# Side-chain swaps in a minibinder for a DUF86 protein

A methionine lay at the heart of the binding site on this DUF86 domain-containing protein from the Rhizobium/Agrobacterium group. Its flexible, nonpolar side chain met both helices of a 67-residue minibinder, on a largely helical surface that mixed hydrophobic and charged residues.

Target sequence: MSRDLERLLDSLDQMRELALEVDGFLEGITADRFRRDRLTQRAVGMNLVLLGETVSEILKRFPDFAADHPDIAWRELLDLRHHIVAEFATIDPAALWTAATRTIPQLLSQLSMLRQIRAQGE

Starting binder: SIAELEAELSELAKKALKLGPQLLKLRRQIRKGPTKELEKSYDDHMAAFDATLDRFGEVVELLDAAS

Predicted complex (target, then binder):
Amino acid sequence: MSRDLERLLDSLDQMRELALEVDGFLEGITADRFRRDRLTQRAVGMNLVLLGETVSEILKRFPDFAADHPDIAWRELLDLRHHIVAEFATIDPAALWTAATRTIPQLLSQLSMLRQIRAQGE
Amino acid sequence: SIAELEAELSELAKKALKLGPQLLKLRRQIRKGPTKELEKSYDDHMAAFDATLDRFGEVVELLDAAS
Repeated sequence: MSRDLERLLDSLDQMRELALEVDGFLEGITADRFRRDRLTQRAVGMNLVLLGETVSEILKRFPDFAADHPDIAWRELLDLRHHIVAEFATIDPAALWTAATRTIPQLLSQLSMLRQIRAQGE
Repeated sequence: SIAELEAELSELAKKALKLGPQLLKLRRQIRKGPTKELEKSYDDHMAAFDATLDRFGEVVELLDAAS
């Protein structure tokens, strides 16, 4: 396995791990509870920052791979990182909640589909 | 430099990534049965988490000033 392919697969695994941790943070938490739970908001926010960072690395190092997988919301994830960083002190919990409950499950589904195809079609 | 500040944000986020799950686990444990040992551990981890996020906010302000 080439070093570039290993680096790409490691980055995809990191994206999956960061996304799965967000799901874990929200276990048993409603939107109303999340709005009042600053610890969980901050933990989710940091996972999303690192997720967007991993996306930035993939876009930079593997642009053809990213272009081949447009179902993964590369730009949305990168923009989310920029938003969280730019408005760190005043981030709206609703924006974090939407990302954690909509964008993240969609990403996990796409990453799971990608792993299944690789295992079967290789 | 802007590059150095961006690298520091990344390292601070990674530090927060390690502390957040520990805090959430400790919170669950305290809810089941508070002890002085668990509360001390929670307070220590929370102090580290807060310091990490305070620095994160400071670095964000430095990046804004550099832009």

All structures and effects were computed rather than measured, with each outcome resting on a model's assessment of the predicted interface. Each round made one swap in the binder and compared it with the baseline, the best design up to that point.

## Round 1: L53I

L53I, in the binder's second helix, left predicted binding about the same. Leucine had touched target R42, M46 and F88. Isoleucine kept M46 and F88, suggesting that the packing against R42 was dispensable. The baseline kept leucine.

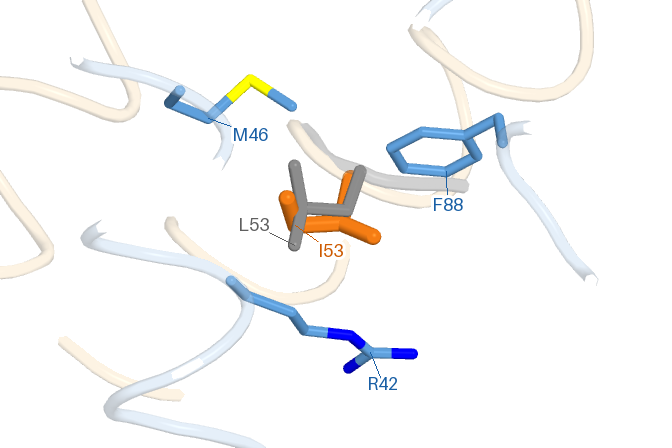
L53I with target R42, M46 and F88, showing the old side chain in gray, the new in orange and target residues in blue. Dashes in these pictures mark polar contacts in a single prediction; the discussion ignores those that don't recur across predictions.

## Round 2: R27E

R27E, in the first helix, was predicted to weaken binding greatly. Arginine had formed a salt bridge with target D37 and a hydrogen bond to target T40. The variant could not be placed reliably, but glutamate would probably repel the aspartate.

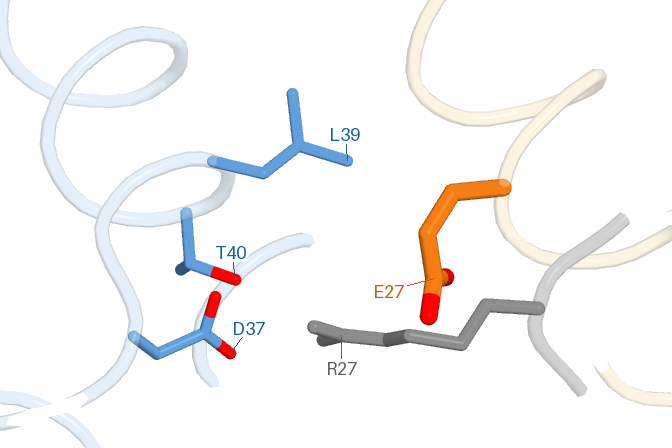
R27E with target D37, L39 and T40.

## Round 3: F49L

F49L, in the second helix, brought a large predicted loss. Phenylalanine had rested against target L39 and R42. No dependable pose emerged for the variant, whose smaller leucine may have failed to cover the same surface.

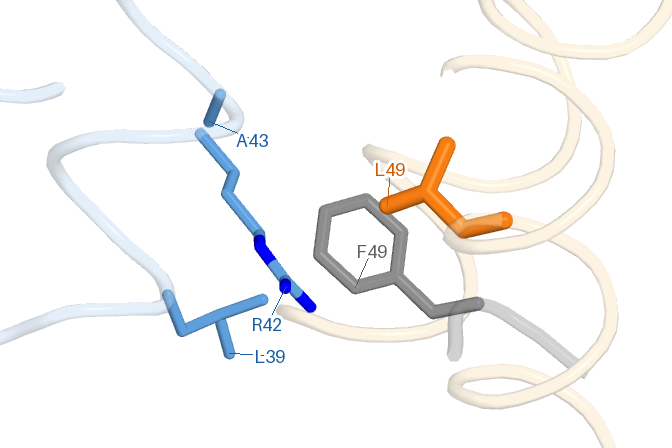
F49L beside target L39, R42 and A43.

## Round 4: F49M

F49M was predicted to diminish binding, though less severely than F49L. The pose was again uncertain. A flexible methionine might reach toward target L39 and R42 more easily than leucine while still lacking the ring's flat face.

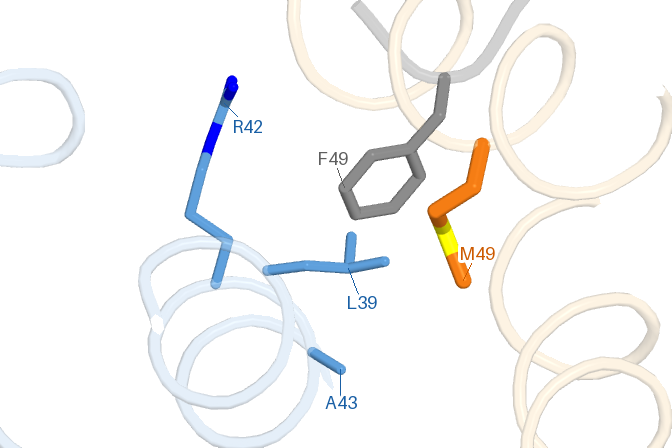
F49M beside target L39, R42 and A43.

## Round 5: G57S

G57S made little predicted difference and was not kept. Both glycine and serine only grazed target F88, so this second-helix position appeared peripheral.

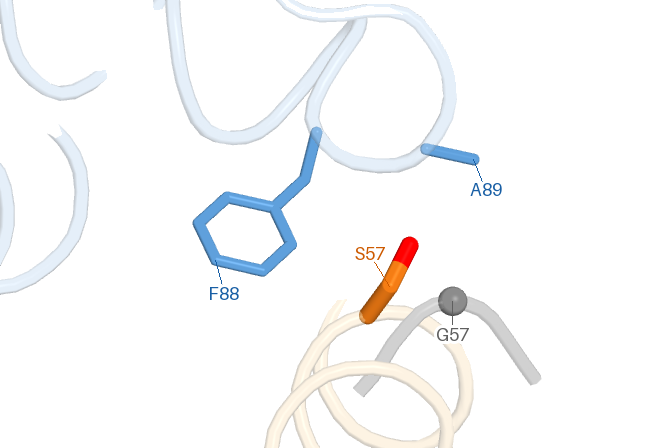
G57S near target F88 and A89.

## Round 6: A16F

With A16F, in the first helix, the design was far less likely to bind, by the model. Alanine's methyl group had nestled against target M46. The variant had no trustworthy pose, plausibly because the space could not hold a ring.

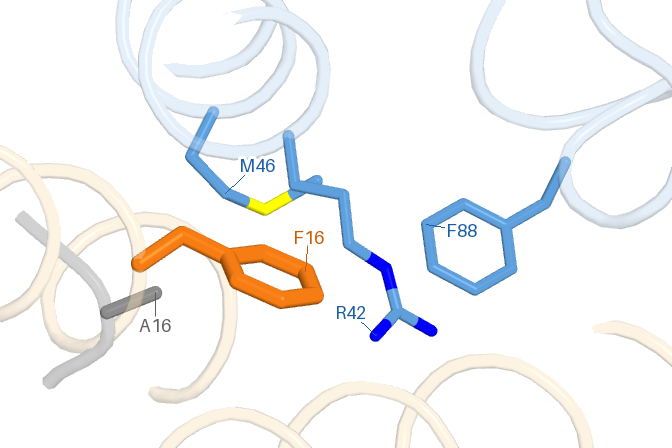
A16F laid onto the earlier design's pose, with target R42, M46 and F88.

## Round 7: L24R

L24R, in the first helix, was predicted to diminish binding sharply. Leucine had lain against target F25 and L39. The model could not settle the variant's position, but these nonpolar partners would offer little to compensate for burying a charge.

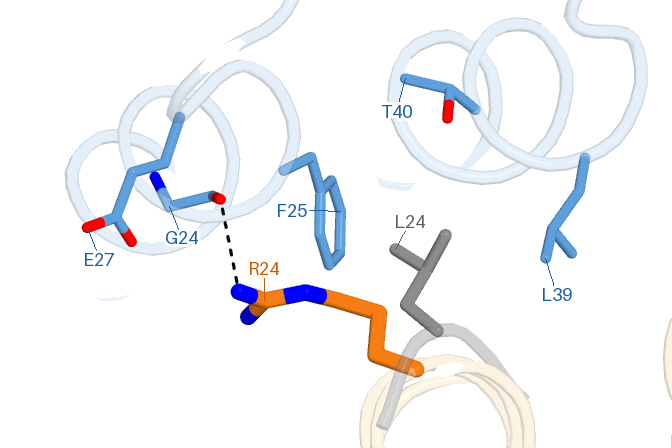
L24R with target G24, F25, E27, L39 and T40.

## Round 8: A16I

The A16I variant was predicted to bind much more weakly, and its placement was unreliable. Like phenylalanine, branched isoleucine probably needed more room than alanine had occupied beside target M46. The starting design remained the baseline.

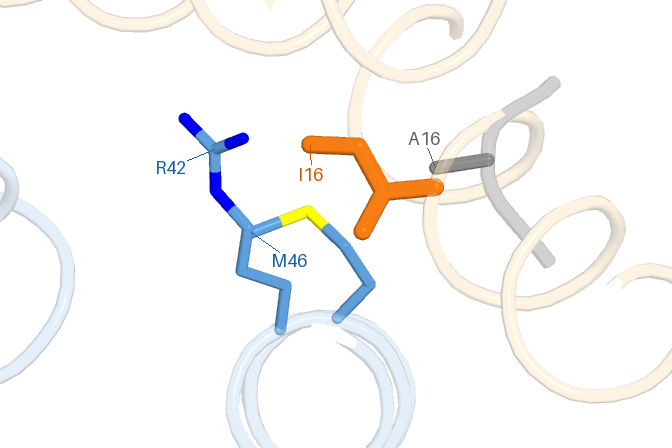
A16I laid onto the earlier design's pose, with target R42 and M46.

## Round 9: L24F

L24F was predicted to strengthen binding and entered the baseline. The ring retained leucine's contacts with target F25 and L39 and extended to T40 and A43. Elsewhere, binder R27 met target L39, binder F56 met target L50, and binder D50 formed a salt bridge with target R38, while binder P21 left target F25. Broader nonpolar packing may have helped, as may these accompanying changes.

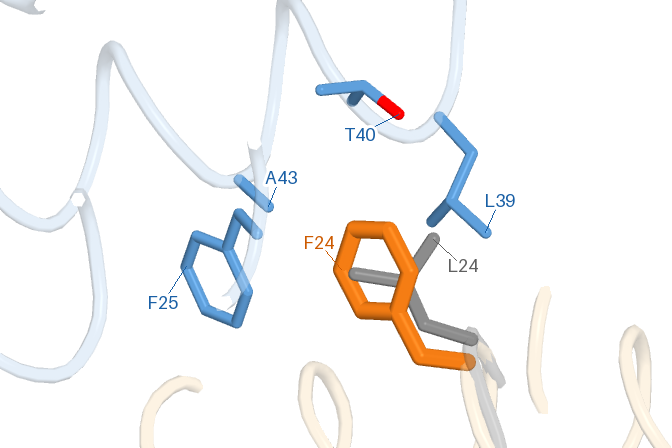
L24F with target F25, L39, T40 and A43.

## Round 10: F49W

F49W produced a large predicted loss. In this baseline, phenylalanine touched target L39, R42 and A43. Tryptophan exchanged target L39 for M46; binder F56 also reached target E53, and the bridge from binder D50 to target R38 disappeared. Together with the leucine and methionine swaps, this suggested a need for phenylalanine's particular size and shape.

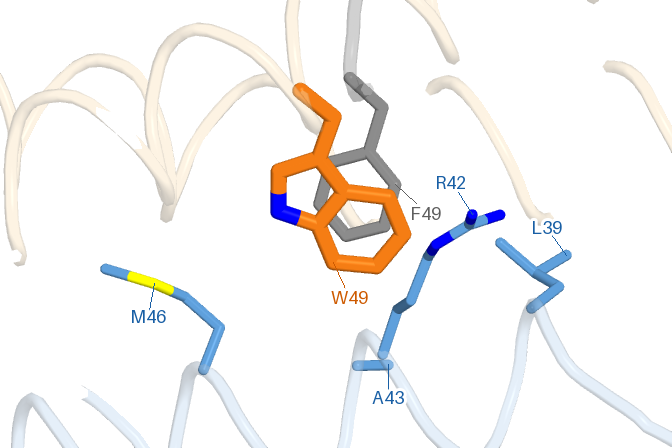
F49W with target L39, R42, A43 and M46.

## Round 11: F24I

F24I was predicted to boost binding and was carried forward. Isoleucine held target F25 and L39 but released T40 and A43, and the pose shifted. Binder S10 regained a hydrogen bond to target E53, while binder P21 and F56 returned to target F25 and F88, respectively. The contacts that binder R27, D50 and F56 had gained in round 9 were lost.

Leucine had touched the same partners as isoleucine, so contacts alone did not explain the advantage. Branching nearer the backbone may have seated the helix better.

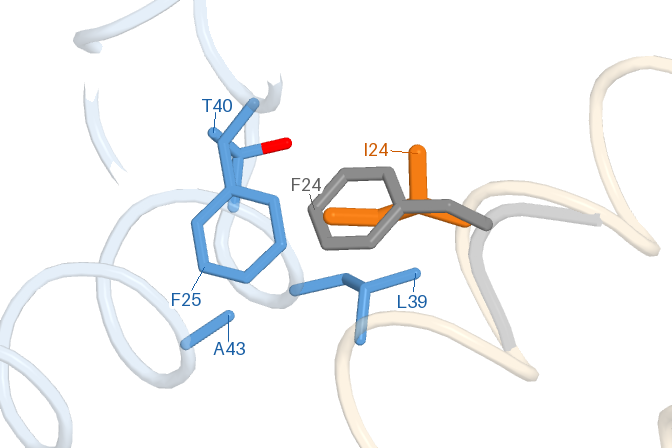
F24I with target F25, L39, T40 and A43.

## Round 12: Y42F

Y42F, in the second helix, left predicted binding essentially unchanged. Tyrosine had only brushed target L39, whereas the ring without its hydroxyl packed against it, as did binder R27. Binder R28 gained hydrogen bonds to the target backbone at F25 and E27. Despite these additions, the baseline kept tyrosine.

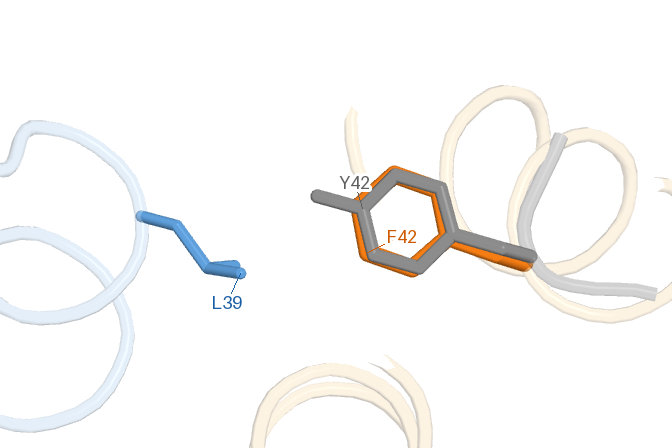
Y42F beside target L39.

## Round 13: A16I

A16I, now made on the baseline carrying I24, was predicted to weaken binding greatly. Isoleucine touched target M46 as alanine had, and binder R27 gained target L39, but binder S10 lost its hydrogen bond to target E53. The added bulk may have disturbed how the first helix sat.

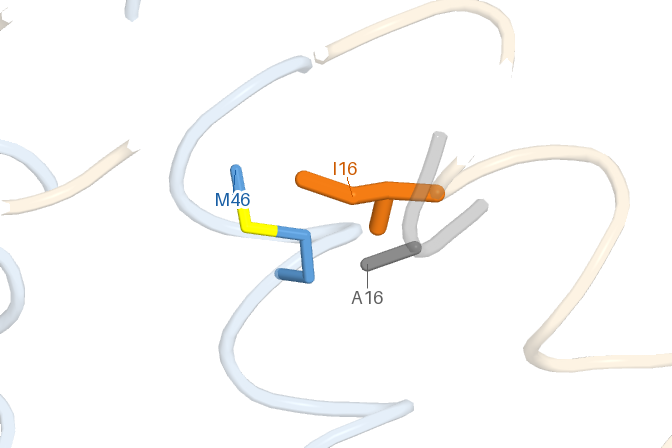
A16I beside target M46.

## Round 14: S10N

S10N, in the first helix, was about neutral in the model and was not adopted. Asparagine preserved serine's hydrogen bond to target E53, packed against that residue and also hydrogen-bonded to target R81. Binder R27 gained target L39, but binder D54 lost a salt bridge with target R42, perhaps offsetting the additions.

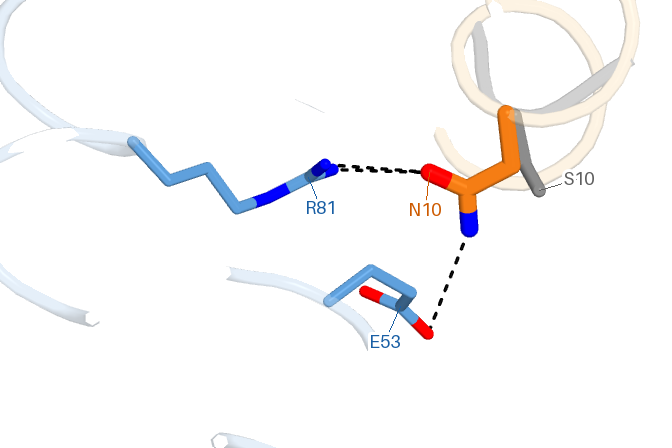
S10N with target E53 and R81.

## Round 15: L17A

With L17A, in the first helix, the design was predicted to bind much more tightly and became the baseline. Leucine had touched target L18 and L50; alanine kept only L50. Binder R27 gained packing against target L39 and binder R28 a hydrogen bond to the backbone of target F25, while the bridge from binder D54 to target R42 was lost.

Leucine may have been crowding the interface, so that trimming it let the helix settle. A side chain can touch the target and still be too large for its place.

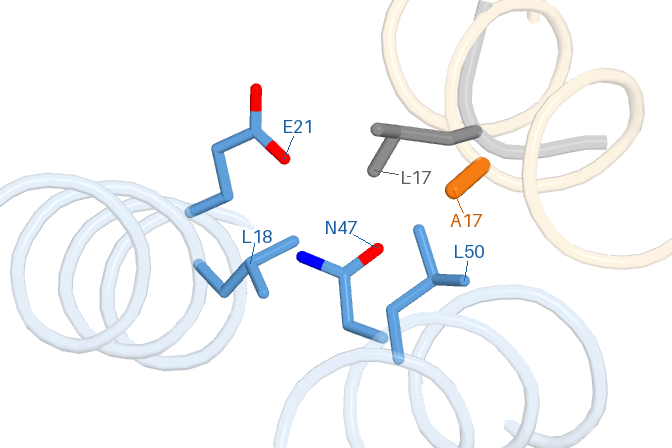
L17A with target L18, E21, N47 and L50.

## Round 16: L53R

L53R gave a large predicted loss. Arginine kept leucine's contacts with target R42 and F88, but lost target M46 and brought a positive charge close to R42, making repulsion a likely cause. Binder A13 and A17 also parted from target L50, although binder F56 gained target V49.

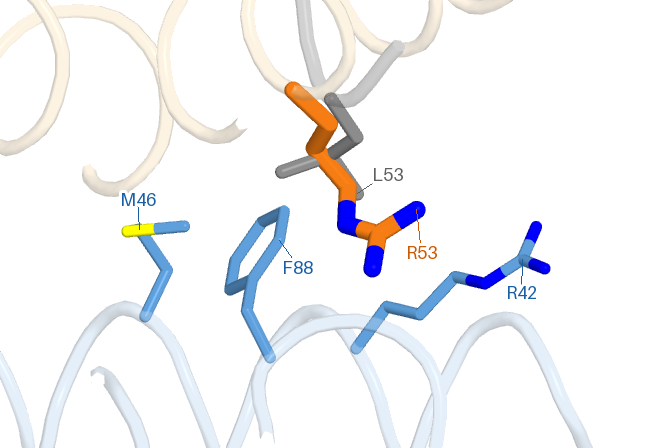
L53R with target R42, M46 and F88.

## Round 17: L53Y

The L53Y variant was predicted to bind about as well as the baseline, which kept leucine. Tyrosine preserved the packing against target R42, M46 and F88. Binder P21 and F56 gained target E21 and V49, respectively, while binder A13 left target L50 and binder D50 lost its bridge to target R42. Tolerance of this large ring suggested that arginine's problem had been charge more than size.

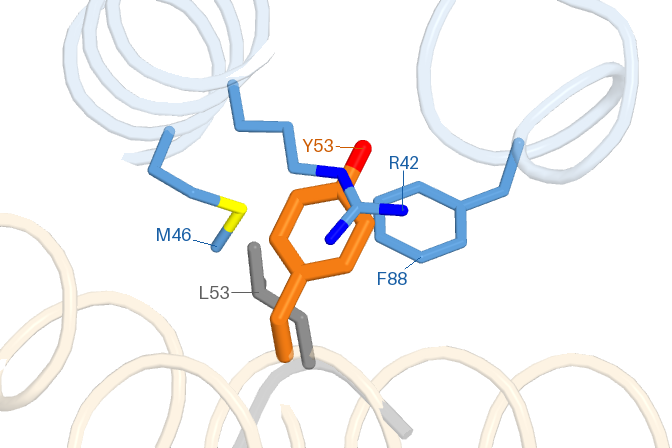
L53Y with target R42, M46 and F88.

## The design carrying L17A and L24I

The best design combined L17A with L24I, the latter reached by way of phenylalanine. It was predicted to bind far more tightly than the start, and its interface was modelled with confidence.

Final binder: SIAELEAELSELAKKAAKLGPQLIKLRRQIRKGPTKELEKSYDDHMAAFDATLDRFGEVVELLDAAS

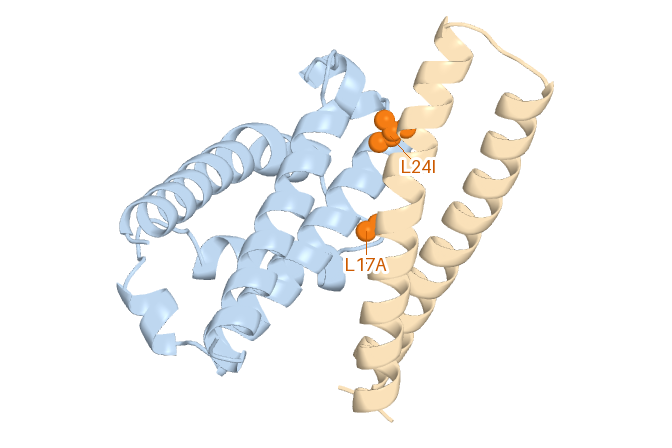
The final complex, with the target pale blue, the binder pale orange and the side chains changed by L17A and L24I as orange spheres.

## What the target favored

On the binder's first helix, the predictions favored alanine at 16, against target M46, and at 17, against target L50. Position 24 needed a hydrophobic side chain for target F25 and L39, with isoleucine the best of those tried. Binder R27 supplied a positive charge for target D37 and a hydrogen bond to target T40, while either serine or asparagine at 10 suited target E53.

On the second helix, the predictions favored phenylalanine at 49, against target L39 and R42. Binder position 53 was more forgiving, accepting leucine, isoleucine or tyrosine against target M46 and F88. The modest swaps at binder positions 42 and 57 mattered little.

By the model, the things to avoid in the binder were bulk at 16, leucine at 17, arginine at 24 or 53, a reversed charge at 27, and leucine, methionine or tryptophan at 49. Matching size, shape and charge appeared to matter more than adding contacts.